# Side-chain changes in a nanobody designed against sigma-70

The target is the RNA polymerase subunit sigma-70 of Sellimonas intestinalis, or possibly one domain of it. The site lies near the C-terminal end of the sequence and consists of two helical stretches and adjoining loops.

Target sequence: MDKKILEDYIDACEFIKETEAEIKKLEMKKRFVQDKVRGSNPDWPYEERSFSLGGSVETAADAFTLAREKRILEEQRKVASDLKLGVEEWMKEIPFRMQRIIRYKFFNRLSWEEVAMLMGQKCTAGSVRMEYQRFMEEN

Starting nanobody: QVQLVETGGGLVQPGGSLRLSCTASGFTIILNSMTWYRQAPGKQRELVAVIPPGDGNTNYTDSVRGRFTISRDNTKNMVYLQMNSLKPEDTAVYYCNVPVYDSWGQGTQVTVSS

The two are predicted to dock like this:
């Protein structure tokens, strides 16, 4: 597991949430554009059976633009989701103590002093950091 | 925008109590560790207390252990520091912090004086 991937995990989780909200907004806009085109184009229902480019309607350029924007966001969300799932699957295979250390340090972004405080009275910032570093070197 | 606002500071006599509040906005505290720090005049900012998400154990710096209690209310998006048996050495500006966003409040002054 790469340290950079662990550092990116929480931002990937937030990006997924933000991207889902934006995709939902684009879906609502797409419905509005489609309804507007139906009102001005008597052949509009014919296009509902096929998404592709919407065919022959000039006002379908707005629907194409929104569909392209949605597809780009869906691709970006998938990248973040794959990172998130990869981290979560790797975390399940490591010792519980190391899972706690990694969650505190990288998912909550605590300092090593703060992590040591949560791990117990016999831990120092240096000892917890070294434990993490040795684990990551062996994996 | 991520914001933290501390309230509840003031002037108190030795042996007294204060409850500090930290109101968070722009994010939810439910999955985040939250901390209190303090800075006395002429000293470096020091960690006072930490509260992990969920039912994880809170912890404290030795000088306040048994006297201070950190707590949270996830429904109000607030963090608290109950300070009991206050001593003059507890005099400082107290800061709430959310480490994941590296965000700090403006602080609240606590003065313990006879």
């Amino acid at each position: 597991m790469d340290k950079k991937i662990l550092e990116d995990y929480i931002d990937a989780c937030e990006f997924i949430k933000e991207t889902e909200a934006e995709i939902k907004k684009l879906e609502m806009k797409k419905r509005f554009v489609q309804d507007k085109v139906r009102g001005s184009n008597p052949d509009w229902p014919y296009e509902e059976r096929s998404f592709s480019l919407g065919g022959s309607v000039e006002t379908a350029a707005d629907a194409f633009t929104l569909a392209r924007e949605k597809r780009i966001l869906e691709e970006q969300r998938k990248v973040a989701s794959d990172l998130k799932l990869g981290v979560e699957e790797w975390m399940k295979e490591i010792p519980f103590r190391m899972q706690r250390i990694i969650r505190y340090k990288f998912f909550n972004r605590l300092s090593w002093e703060e992590v040591a405080m949560l791990m117990g009275q016999k831990c120092t910032a240096g000892s917890v950091r070294m434990e993490y570093q040795r684990f990551m070197e062996e994996n | 925008q991520v914001q933290l606002v501390e309230t509840g500071g003031g002037l108190v006599q030795p042996g007294g109590s204060l409850r500090l509040s930290c109101t968070a906005s722009g994010f939810t505290i439910i999955l985040n560790s939250m901390t209190w720090y303090r800075q006395a005049p002429g000293k470096q900012r020091e960690l006072v207390a930490v509260i992990p998400p969920g039912d994880g154990n809170t912890n404290y710096t030795d000088s306040v252990r048994g006297r201070f209690t950190i707590s949270r209310d996830n429904t109000k998006n607030m963090v608290y520091l109950q300070m009991n048996s206050l001593k003059p050495e507890d005099t400082a500006v107290y800061y709430c912090n959310v480490p994941v966003y590296d965000s700090w409040g403006q602080g609240t002054q606590v003065t313990v004086s006879s």

Residues are numbered sequentially along each chain, without an antibody numbering scheme. All structures and outcomes described here are computed, and none has been measured.

On the target, the site comprises helical residues Tyr104, Phe107, Asn108, Glu113, Glu114, Met117 and Leu118, and loop residues Arg109, Leu110, Ser111 and Gly120. The nanobody meets it with all three CDRs and with framework residues Tyr37 and Leu47. Each round makes one change to the parent, the best design so far, and is judged against it.

## 1. Val100Arg

Val100Arg, in CDR3, is expected to reduce affinity. The parent's valine rests against target Asn108 and Arg109, and its backbone hydrogen-bonds to Arg109. The variant yields no reliable pose, so its contacts cannot be read. The starting design is kept.

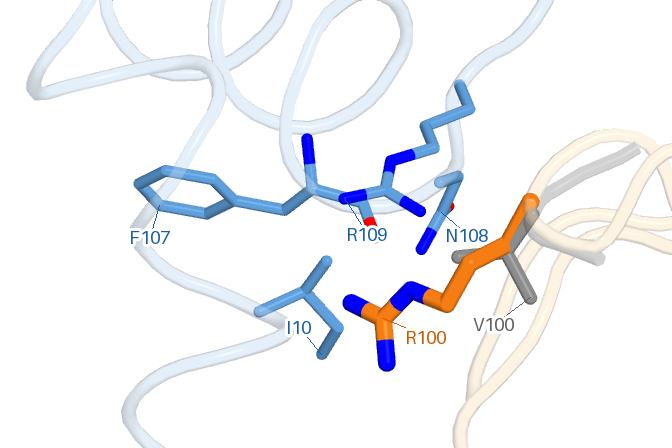
Val100Arg overlaid on the parent's pose near target Phe107, Asn108 and Arg109, with the old side chain gray, the new one orange and target residues blue. In every panel, a dashed line is a polar contact in that particular model; a bond that most other predictions lack is treated as absent in the text.

## 2. Pro52Phe

With Pro52Phe, in CDR2, predicted binding is weaker. Proline lies against target Leu118, whereas the phenylalanine variant cannot be placed with confidence. Both residues are nonpolar, so the larger ring or the loss of proline's backbone constraint may be responsible. The change is dropped.

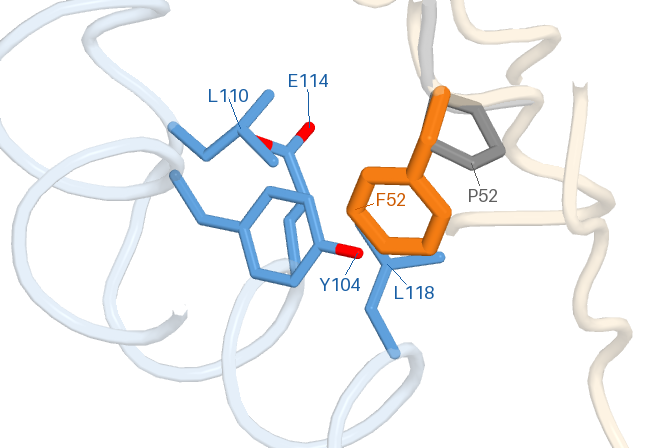
Pro52Phe overlaid on the parent's pose, with target Tyr104, Leu110, Glu114 and Leu118.

## 3. Asn57Pro

The predicted effect of Asn57Pro is positive. This CDR2 position only grazes target Leu118 with either residue, so the contacts do not explain the gain. The variant becomes the parent.

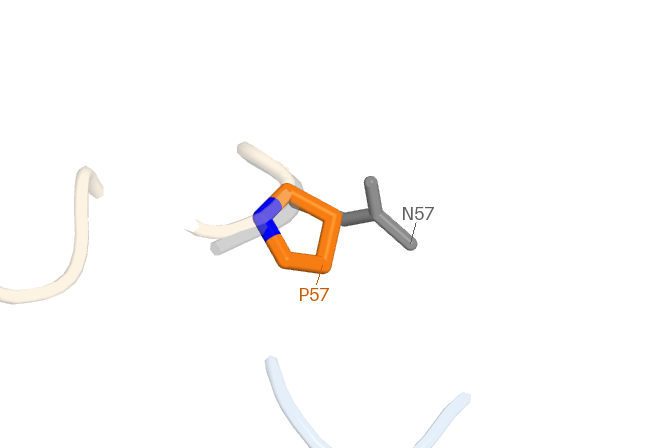
Asn57Pro with the old binder overlaid on the new pose and no target residue near enough to draw.

## 4. Ser33Ala

Ser33Ala, in CDR1, makes the modelled interaction stronger. Serine's hydrogen bond to target Asn108 in the starting design is already absent from this parent, and both serine and alanine simply pack against Asn108 and Leu110. Removing a hydroxyl with no target partner plausibly suits the nonpolar leucine while keeping the side chain small. Ala33 is carried forward alongside Pro57.

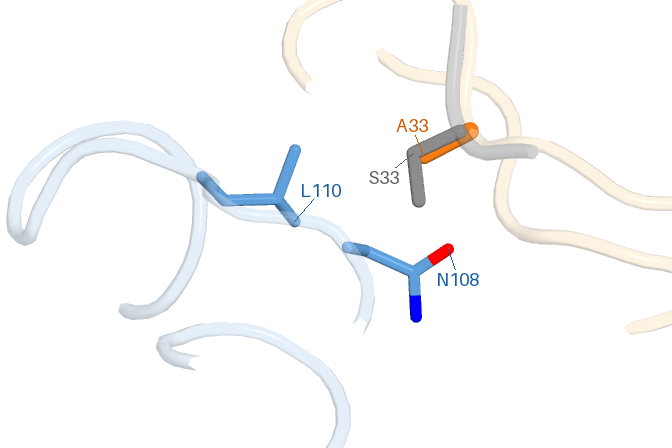
Ser33Ala beside target Asn108 and Leu110.

## 5. Ala33Met

Predicted affinity is much lower with Ala33Met. Methionine keeps alanine's contacts with target Asn108 and Leu110 and reaches on to Tyr104 and Leu118. However, binder Thr35 loses target Glu114, and binder Pro52 loses Leu118. The longer side chain seems to gain its contacts by displacing its neighbours, and alanine stays.

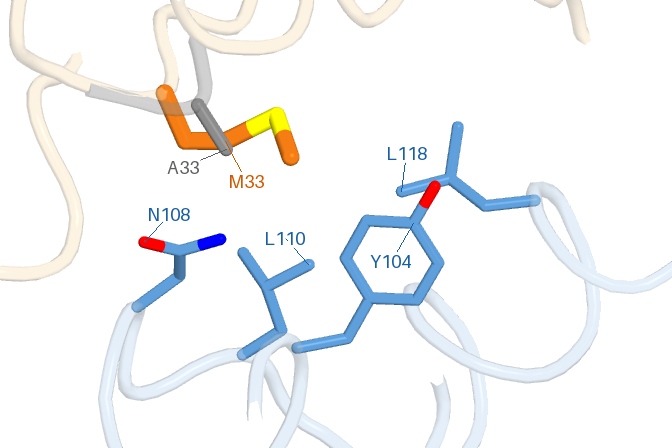
Ala33Met among target Tyr104, Asn108, Leu110 and Leu118.

## 6. Val100Arg

Val100Arg, now on the parent carrying Ala33 and Pro57, leaves predicted affinity about the same. Arginine retains the backbone-to-backbone hydrogen bond and packing with target Asn108, reaches Ile10, and hydrogen-bonds to the backbone of Phe107. It gives up valine's packing and backbone hydrogen bond with Arg109. These gains and losses may cancel, and valine is retained.

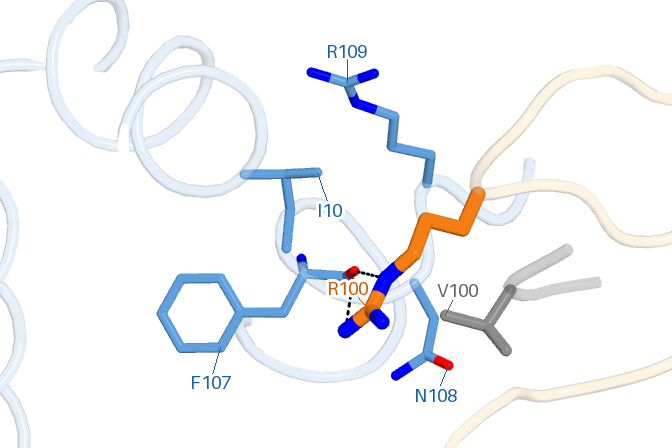
Val100Arg with target Ile10, Phe107, Asn108 and Arg109.

## 7. Pro57Met

The predicted effect of Pro57Met is neutral. Like proline, methionine makes only glancing contact with target Leu118. Because a flexible residue does about as well, proline's rigidity is unlikely to be the whole explanation for round 3. Pro57 remains.

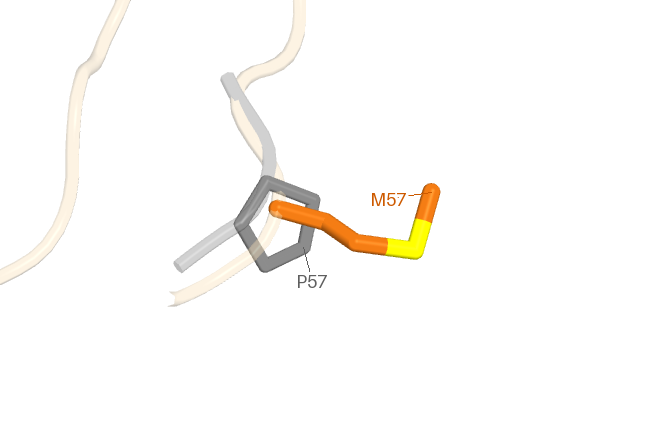
Pro57Met, with no target residue within drawing range.

## 8. Pro53Tyr

Pro53Tyr, in CDR2, is expected to reduce affinity sharply. Proline packs against target Asn108, which tyrosine hardly reaches despite its size. The backbone hydrogen bond from binder Val100 to target Arg109 also disappears, suggesting that the disturbance spreads to CDR3. The parent is unchanged.

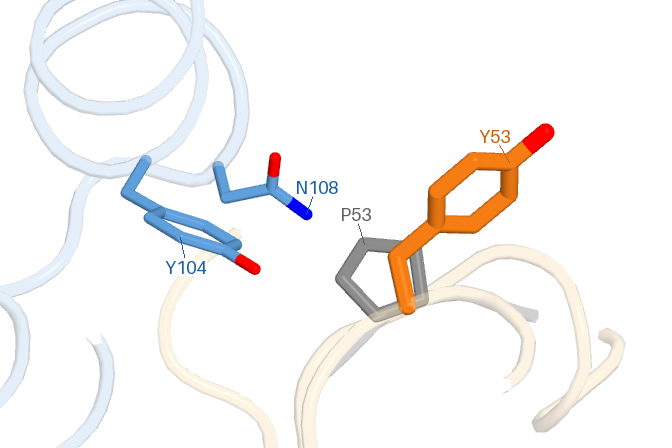
Pro53Tyr near target Tyr104 and Asn108.

## 9. Asn59Tyr

The modelled interaction gets much weaker with Asn59Tyr, also in CDR2. Asparagine both touches target Met117 and hydrogen-bonds to its backbone. Tyrosine packs against Met117 and Leu118 but loses that bond, and binder Ala33 parts from target Leu110. The extra nonpolar contact appears to be a poor exchange for a well-placed amide, so Asn59 is kept.

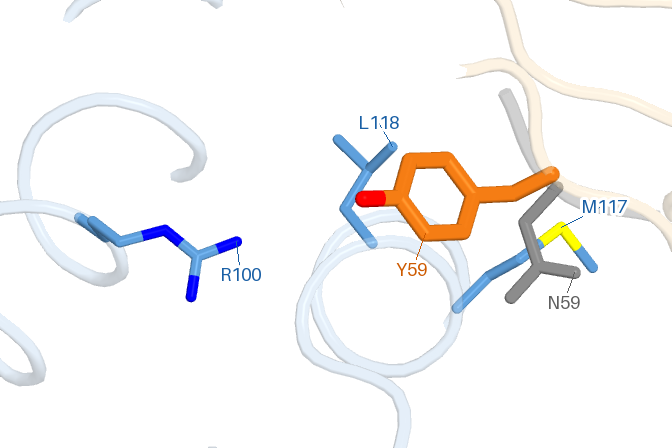
Asn59Tyr with target Arg100, Met117 and Leu118.

## 10. Pro52Glu

Pro52Glu has a strongly negative predicted effect. In this parent, proline sits against target Tyr104 and Leu118, while the glutamate variant has no dependable pose. A carboxylate would be costly to bury against these side chains. Since nonpolar phenylalanine also loses ground, proline's compact shape or backbone constraint probably matters too. The change is discarded.

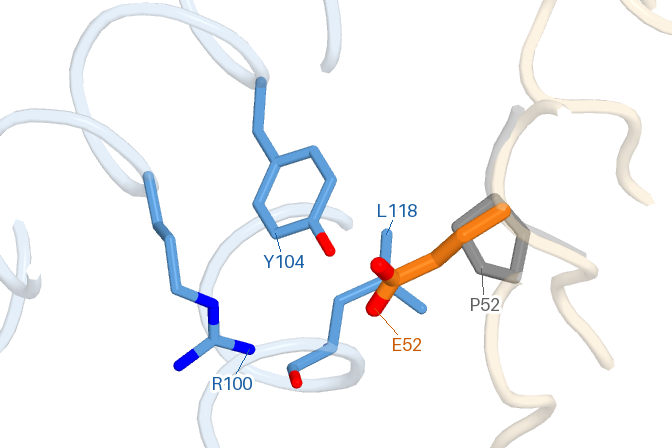
Pro52Glu overlaid on the parent's pose, with target Arg100, Tyr104 and Leu118.

## 11. Val50Asn

For Val50Asn, in CDR2, predicted binding is far weaker. Valine nestles against target Met117 and Leu118, and with asparagine no trustworthy pose emerges. The two residues are similar in size, which points to the polar amide as a poor match for this hydrophobic patch. Valine stays.

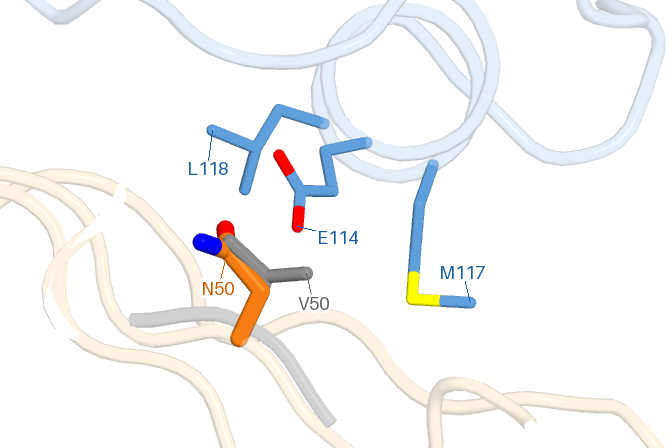
Val50Asn overlaid on the parent's pose, with target Glu114, Met117 and Leu118.

## 12. Thr58Ser

Thr58Ser is expected to enhance affinity. Neither residue at this CDR2 position touches the target consistently, so the contacts offer no explanation. Losing the methyl group might let the segment between binder Pro57 and Asn59 settle differently, but that is conjecture. Ser58 joins Ala33 and Pro57 in the new parent.

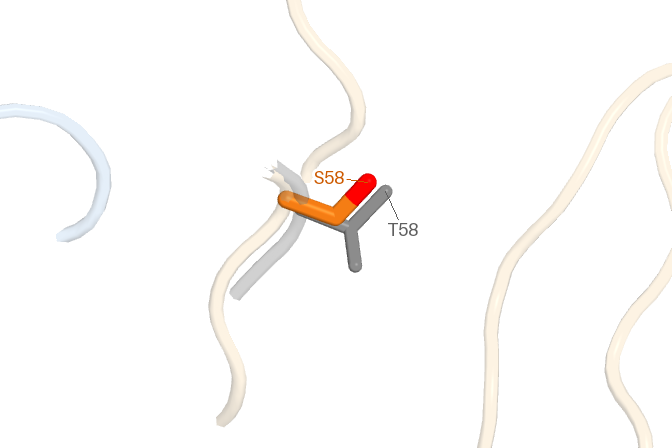
Thr58Ser, with no target residue close enough to be shown.

## 13. Val100Arg

On the parent that includes Ser58, Val100Arg leaves predicted binding essentially unchanged. Valine packs against target Asn108 and Arg109, whereas arginine packs against Ile10 and Asn108 and forms a backbone-to-backbone hydrogen bond with the latter. Binder Ala33 also gains packing and a backbone hydrogen bond with Asn108. As in round 6, the contacts shift without a net benefit, and valine is kept.

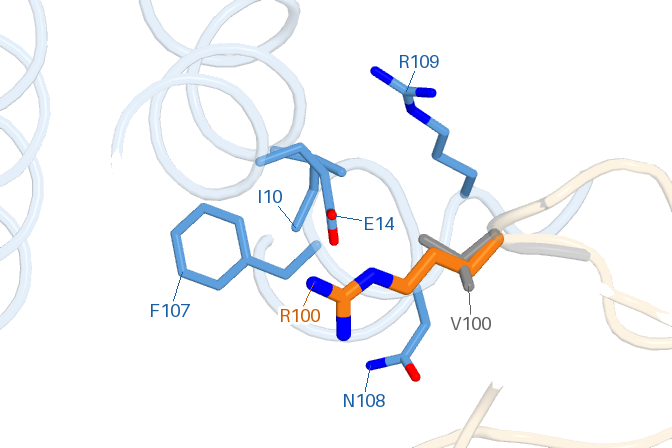
Val100Arg with the old binder overlaid on the new pose, near target Ile10, Phe107, Asn108 and Arg109.

## 14. Val50Phe

Val50Phe makes the modelled interaction far weaker. Valine now contacts target Glu114 as well as Met117 and Leu118, but the phenylalanine variant finds no well-defined pose. Hydrophobicity alone is evidently insufficient, probably because the ring needs more room than this spot offers. The parent stands.

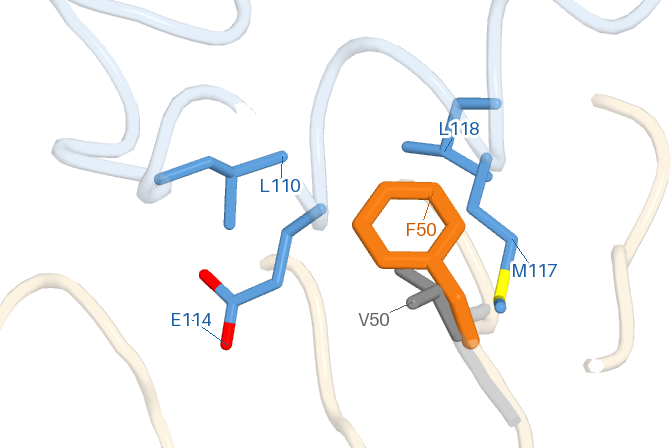
Val50Phe overlaid on the parent's pose, with target Leu110, Glu114, Met117 and Leu118.

## 15. Asn32Ser

Predicted affinity holds steady with Asn32Ser, in CDR1. Both side chains merely brush target Asn108, as might be expected at the rim of an interface. A contact appears elsewhere, between binder Arg65 and target Gln121, without an overall gain. The change is not adopted.

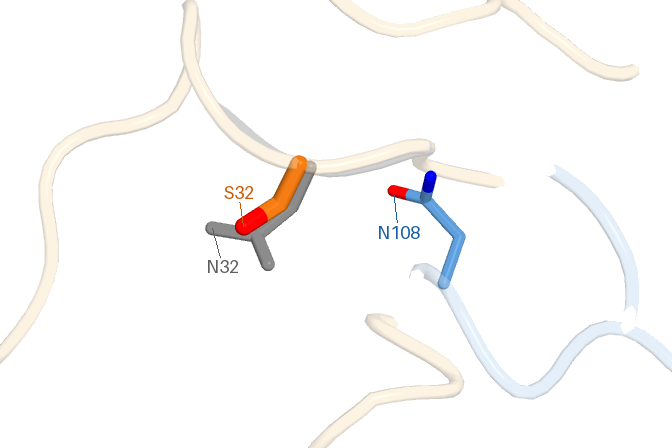
Asn32Ser beside target Asn108.

## 16. Val50Ser

With Val50Ser, predicted affinity is much lower. Valine's packing against target Glu114, Met117 and Leu118 dwindles to marginal contact with the last two. Serine is presumably too small and polar to cover the patch. Taken with asparagine and phenylalanine, this suggests that the position needs both the right volume and a nonpolar surface. Val50 is retained.

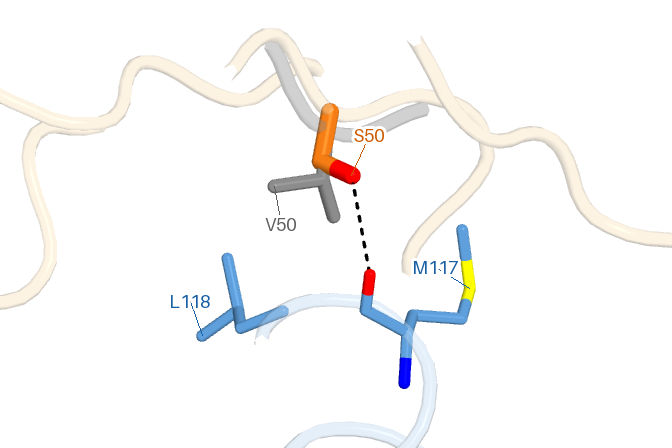
Val50Ser with the old binder overlaid on the new pose, near target Met117 and Leu118.

## 17. Asn32Tyr

Asn32Tyr has no clear predicted effect. Tyrosine, like asparagine, only skims target Asn108, although neighbouring binder Ala33 gains packing and a backbone hydrogen bond with that residue. Tolerance of both serine and tyrosine suggests that side chain 32 contributes little. The parent is kept.

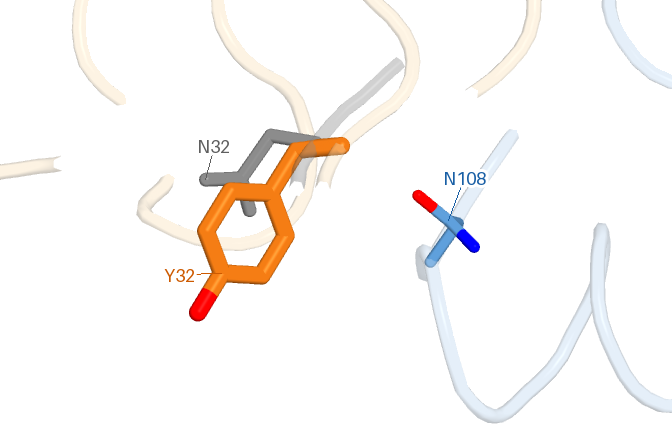
Asn32Tyr next to target Asn108.

## The final design and what the target asks of a binder

The best design is that of round 12, Ser33Ala + Asn57Pro + Thr58Ser. Its predicted binding is far stronger than that of the starting nanobody, and its interface is modelled with moderate confidence.

Final sequence: QVQLVETGGGLVQPGGSLRLSCTASGFTIILNAMTWYRQAPGKQRELVAVIPPGDGPSNYTDSVRGRFTISRDNTKNMVYLQMNSLKPEDTAVYYCNVPVYDSWGQGTQVTVSS

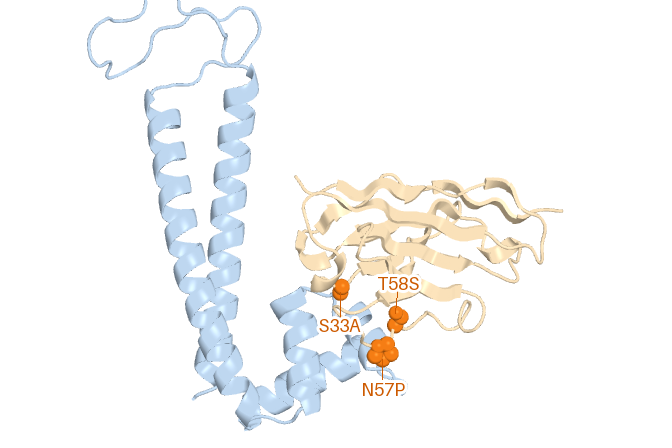
The final complex, with the target pale blue, the binder pale orange and the side chains changed by Ser33Ala + Asn57Pro + Thr58Ser as orange spheres.

The predictions favor compact, nonpolar side chains over the target's hydrophobic residues. Binder Val50 covers Met117 and Leu118, Pro52 meets Tyr104 and Leu118, and Ala33 rests on Leu110. Beside these, they favor Pro53 against target Asn108 and the amide of Asn59, which hydrogen-bonds to the backbone of Met117.

Binder Thr35 and Tyr37 engage target Glu114, the latter through a hydrogen bond. Binder Leu47 lies across Glu113, Glu114 and Met117, and Pro99 touches Leu110. These contacts are present in both the starting and final designs, but their importance is untested.

The periphery is more permissive in the models. Binder position 32 accepts small or large residues, 57 accepts proline or methionine, and serine is preferred to threonine at 58. Valine suffices at 100, where arginine is at best neutral.

The predictions disfavor added bulk at binder positions 33, 50, 52, 53 and 59, polar residues at 50, and negative charge at 52. On this surface they favor a close fit that preserves neighbouring contacts over a larger side chain that touches more of the target.